Student: The binder covers an exposed strand and a neighbouring helix on its target, a bacterial DUF4911 domain-containing protein.

The target sequence is: MNDENFLNLFFLIAPERFHFLKFIIEGYDNLGVVSSFNSDRGIVKIRCGGESFYELMELITELAPQIKHTLYGN

The starting minibinder, 78 residues long, is: DDDSIIKVSPFDLPGYPYAYLISVYSKDPEKRKELVDLAISTVKEIAKKNGYTSVEIIPRVPEEYPGKLIELLFLFKR

The two are predicted to dock like this:
Amino acid sequence: MNDENFLNLFFLIAPERFHFLKFIIEGYDNLGVVSSFNSDRGIVKIRCGGESFYELMELITELAPQIKHTLYGN
Amino acid sequence: DDDSIIKVSPFDLPGYPYAYLISVYSKDPEKRKELVDLAISTVKEIAKKNGYTSVEIIPRVPEEYPGKLIELLFLFKR
């Protein structure tokens, strides 16, 4: 599939919150597919259509207090 | 395309209600620009929808993948 609308998104999260995030994302039709999880780094890979990026970012913004990764304290 | 990556790192920064570090990697400079523009427009729309007055965008210089990786720190302000 050469669909230029697909994105490989990586979200940095608290590792213990992975199943929570995965459950919510996959509860929405066509939002995205969680394709891998690196538990050591807390990195979730989500493959989505380009049209879904805004909706994913909006969801992540809403969930941020519950999923933030402490390694990026800046 | 497996060569193009957007990494999104939400975090808590004192003085800002929301902050994101967004890293865009691509070997293709045109695709890299497209993804950077998408990230910027998306974060600005989210900020507007949630009632923030501005988003500060601070470019960061990554040590890895010079010329192929762009990092942007997005700071929301009321």

How do they fit together?

Tutor: Every structure and outcome here is a prediction, with no measured affinity behind it. The binder's first strand pairs with the target's, with I6 and V8 making backbone hydrogen bonds to target N8, F10 and L12. Its first helix and second strand cover the target helix from F53 to A64.

Student: What happens with Y20->W and L38->A? Second-strand Y20 touches target M57 and hydrogen-bonds to T61, while helix residue L38 meets target F53.

Tutor: This candidate scores below the start, with no reliable pose. Tryptophan may crowd the target helix, or alanine may leave F53 uncovered.

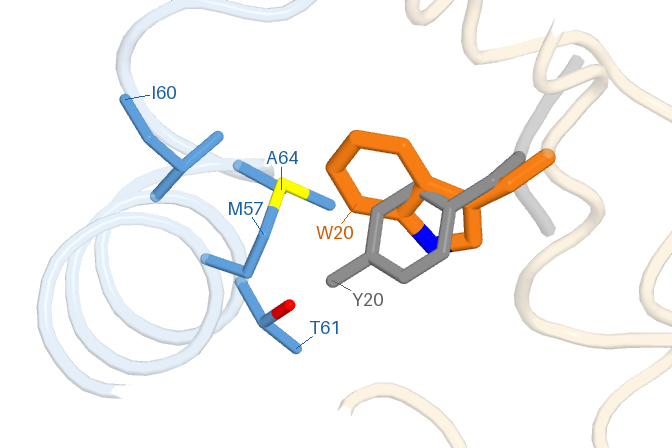
Y20->W beside target M57, T61 and A64, with the old side chain gray, the new one orange and target residues blue. Throughout, dashed lines are the polar contacts of just the one model drawn; some don't hold up in repeat predictions, and the text doesn't count them.

Student: And D12->E with I22->A? Loop residue D12 forms a salt bridge with target K68, and second-strand I22 grazes target M57.

Tutor: The pair scores below the start, and its placement is uncertain. Glutamate keeps the charge, so its extra length or lost packing around I22 could be responsible.

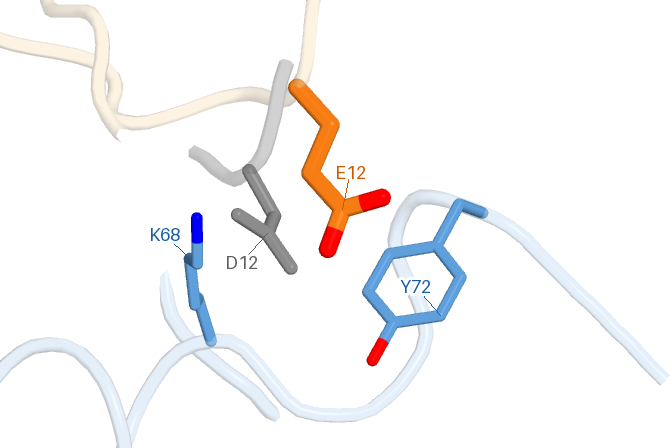
D12->E near target K68 and Y72.

Student: What about I22->Y with F11->T, at a loop position that brushes target K68?

Tutor: It scores below the start too. Without a dependable pose, contacts cannot explain why.

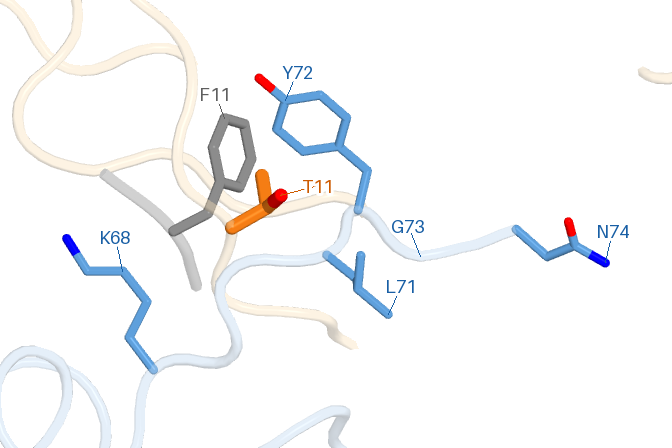
F11->T near target K68, L71 and Y72.

Student: First-strand K7 lies against target F10, and helix residue K49 pairs with target E58. How do K7->G and K49->L fare?

Tutor: They score below the start, leaving the binding mode unresolved. Glycine may loosen the strand, and leucine cannot form a salt bridge.

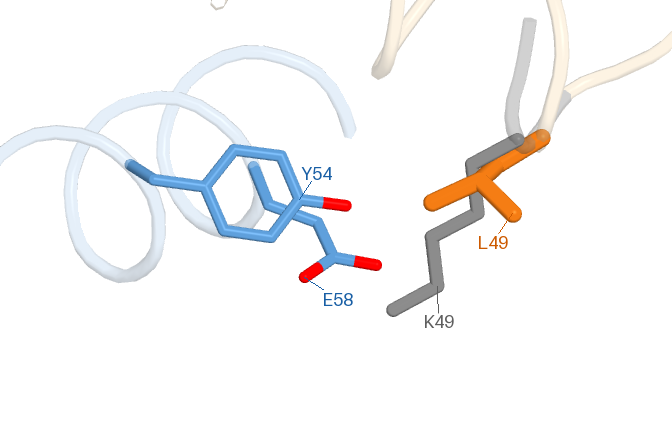
K49->L beside target Y54 and E58.

Student: And S9->V with I46->Y? Strand residue S9 touches target L12, while helix residue I46 sits among target Y54, M57, E58 and T61.

Tutor: That scores below the start, with no trustworthy pose. Tyrosine is possibly too bulky for that space.

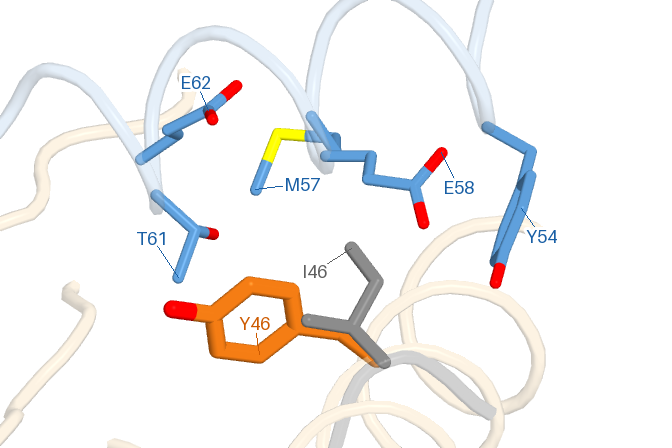
I46->Y laid onto the earlier design's pose, among target Y54, M57, E58 and T61.

Student: What of K7->F, beside target F10, with Y18->Q, whose second-strand tyrosine rests on target T61 and A64?

Tutor: This candidate scores above the start and becomes the working design. F7 reaches both F10 and L12 on the target, while Q18 only skims T61. Covering that hydrophobic patch probably outweighs the lost tyrosine contacts, though the mutations are not separated.

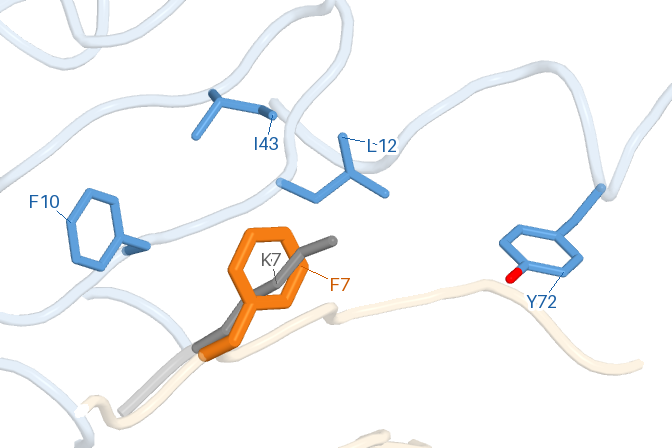
K7->F beside target F10 and L12.

Student: In the helix, L38 meets target F53, and I46 meets target Y54, M57 and T61. How about L38->Y and I46->L?

Tutor: Together they score below the working design, and no pose is convincing. Both remain largely hydrophobic, so shape may be the problem.

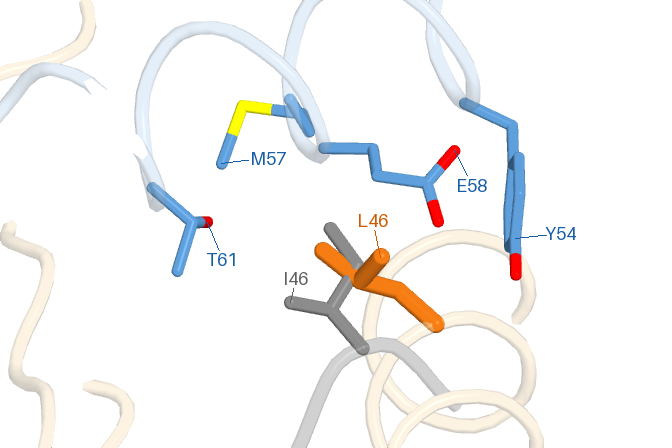
I46->L among target Y54, M57, E58 and T61.

Student: Take I6->F, T42->V and P59->E. I6 contacts target L9, helix residue T42 touches target F53, Y54 and M57, and third-strand P59 has no stable partner.

Tutor: The trio scores below the working design and cannot be placed reliably. A ring at position 6 might disturb strand pairing, but any of the three could contribute.

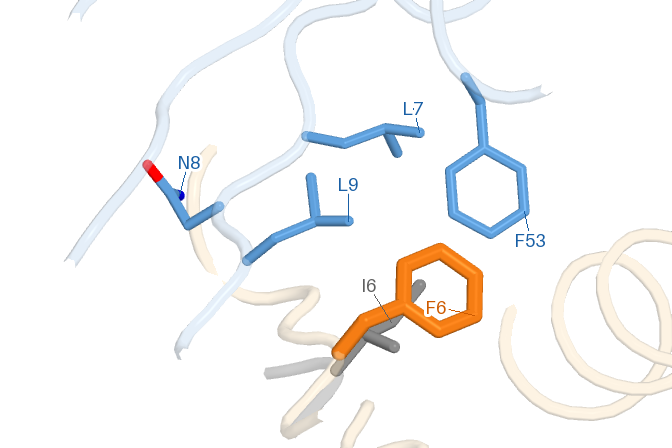
I6->F near target L7, L9 and F53.

Student: What does V43->M do alone? That helix valine makes no lasting target contact.

Tutor: It scores above the working design and is kept. M43 now rests against target M57, suggesting that the longer, flexible side chain reaches nonpolar surface that valine cannot.

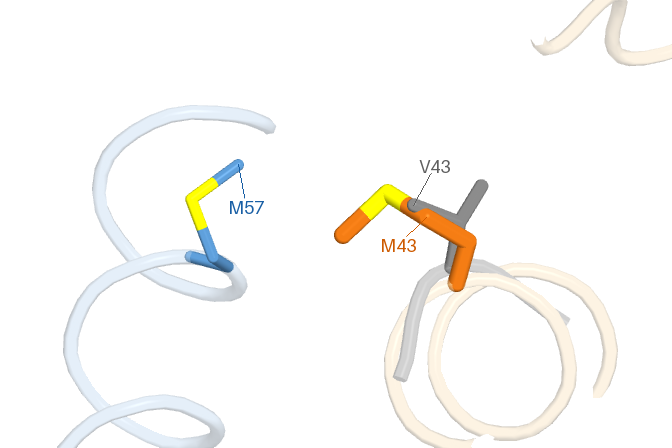
V43->M beside target M57.

Student: And S9->N, P10->A and M43->Q? S9 touches target L12, P10 brushes target L12, A64, K68 and H69, and M43 has that M57 contact.

Tutor: These score below the working design. N9 retains L12, A10 grazes only A64 and K68, and Q43 hardly meets M57. Polar glutamine is plausibly a poorer partner for it, though losing proline may also matter.

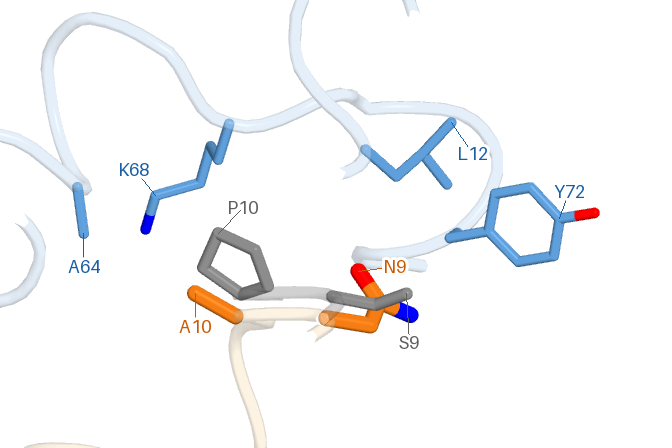
P10->A and S9->N near target L12, A64 and K68.

Student: How about I5->A, on the strand against target F10, with K44->R, a helix position lacking steady target contact?

Tutor: The candidate scores above the working design and replaces it. A5 still touches F10, and R44 stays unengaged. Binder I6 gains target F53 while S9 loses target L12, so the strand may settle differently.

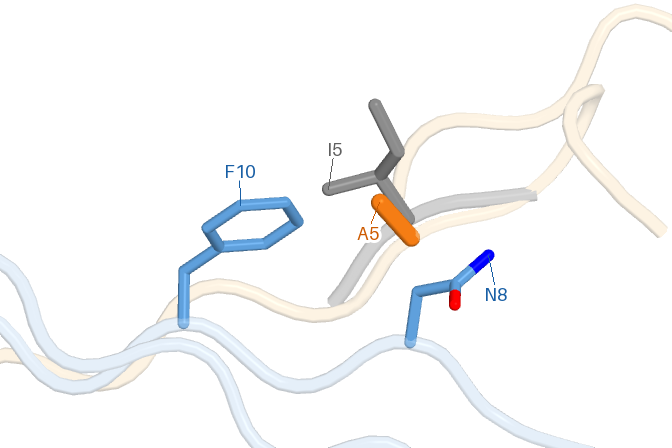
I5->A beside target N8 and F10.

Student: Now I6 contacts target L9 and F53, and F7 covers target F10 and L12. What follows from I6->L and F7->K?

Tutor: A score far below the working design. L6 preserves the packing and backbone bonds, but K7 loses L12. That points toward the missing ring, without clearing leucine.

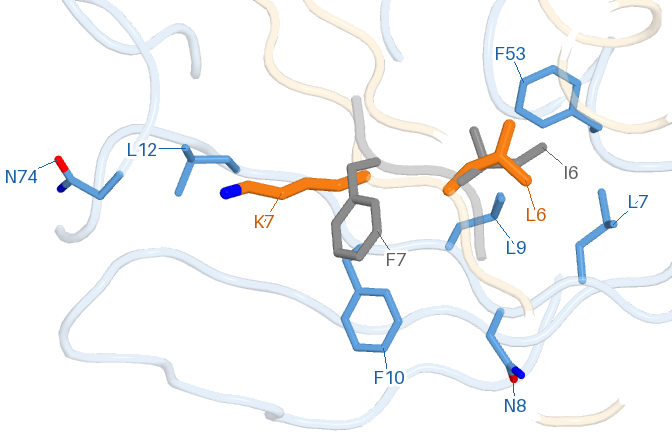
I6->L and F7->K near target L9, F10, L12 and F53.

Student: And L35->A, where the helix leucine lightly touches target L7?

Tutor: It scores below the working design. Alanine loses that touch, which seems a thin explanation; leucine may also support the binder's own fold.

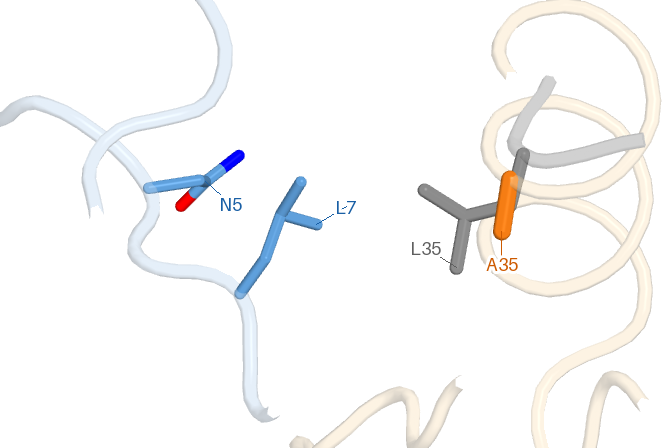
L35->A near target N5 and L7.

Student: Consider D1->S, Y20->F and V61->P. Terminal D1 makes a backbone hydrogen bond to target N8, Y20 now simply leans on target T61, and loop residue V61 has no regular partner.

Tutor: This set scores above the working design, and all three carry forward. F20 contacts target T61 and A64, S1 skims target F6 and N8, and P61 remains unengaged. Binder P10 also gains target I67. Shedding a hydroxyl that no longer bonds to the target may improve packing, but the credit cannot be assigned.

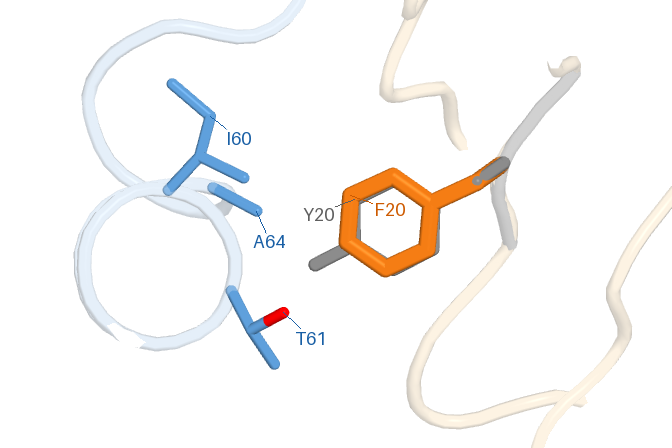
Y20->F beside target I60, T61 and A64.

Student: What about A5->I and F7->K, over the target's F10 and L12 patch, plus M43->I, against target M57?

Tutor: They score far below the working design. I5 and K7 touch F10, but K7 misses L12 and I43 scarcely reaches M57. Although S9 regains L12, binder D2, S4 and P10 lose target R47, N8 and I67, respectively. Both steep drops share F7->K, which strengthens the case for the ring.

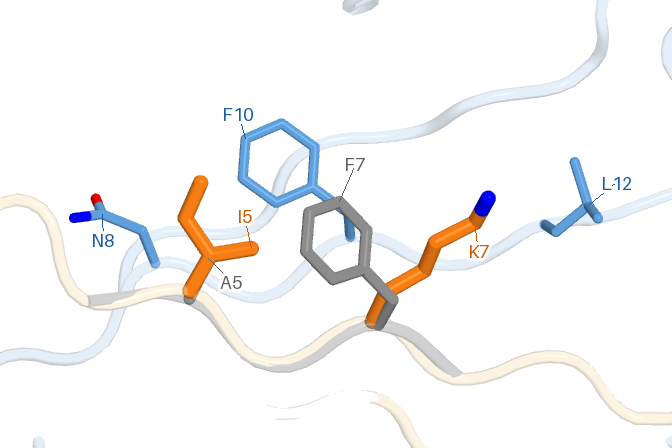
F7->K and A5->I beside target N8, F10 and L12.

Student: T42 sits against target F53, Y54 and M57, and K49 bridges to target E58. How do T42->I and K49->N compare?

Tutor: Their score falls below the working design's. I42 keeps the same partners, while N49 trades the salt bridge for a hydrogen bond to target Y54. Binder D2 also loses target R47, and F20 loses target A64. Lost charge pairing is a plausible cause.

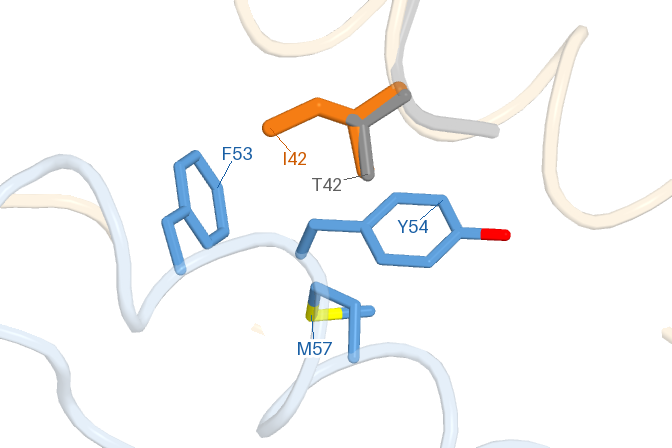
T42->I among target F53, Y54 and M57.

Student: And P10->W with I46->M? P10 rests on target I67 and K68, and I46 on target Y54, M57, E58 and T61.

Tutor: This candidate scores below the working design. M46 retains its neighbours, and W10 meets target F11, I60, A64 and K68. However, binder F7, D12 and F20 lose packing against target L12, K68 and A64, respectively, so the large ring may displace useful contacts.

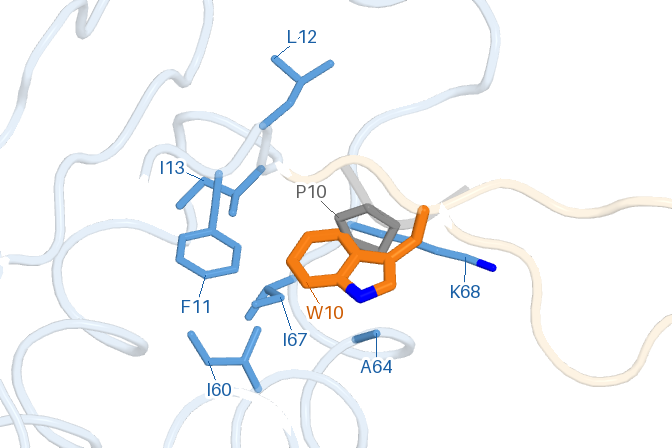
P10->W among target F11, I60, A64, I67 and K68.

Student: Which design comes out best overall?

Tutor: The one carrying D1->S, I5->A, K7->F, Y18->Q, Y20->F, V43->M, K44->R and V61->P. It scores far above the start, with a confidently predicted interface.

Its sequence is: SDDSAIFVSPFDLPGYPQAFLISVYSKDPEKRKELVDLAISTMREIAKKNGYTSVEIIPRPPEEYPGKLIELLFLFKR

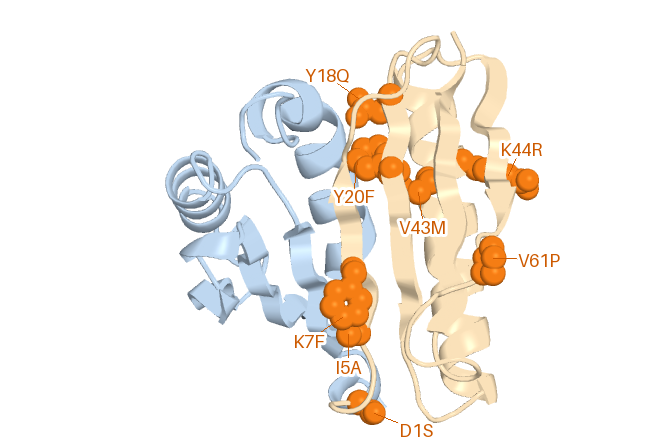
The final complex, with the target pale blue, the binder pale orange and side chains that differ from the start as orange spheres.

Student: So what does this target want from a binder?

Tutor: The predictions favor a paired strand, with binder I6 and V8 bonding to the target backbone and an aromatic F7 covering target F10 and L12. Along the target helix, they favor fitted, mostly nonpolar side chains: binder L38 and T42 on F53, M43 and I46 on M57, and F20 on T61 and A64. Of the retained mutations, only V43->M shows its benefit alone. Around this core, binder D2, D12 and K49 supply opposite charges to target R47, K68 and E58.

They disfavor trimming binder L35 to alanine. With less certainty, because the mutations come in groups, they also argue against lysine or glycine at binder position 7, glutamine or isoleucine at 43, large rings at 10 or 46, and removing the charge at 49.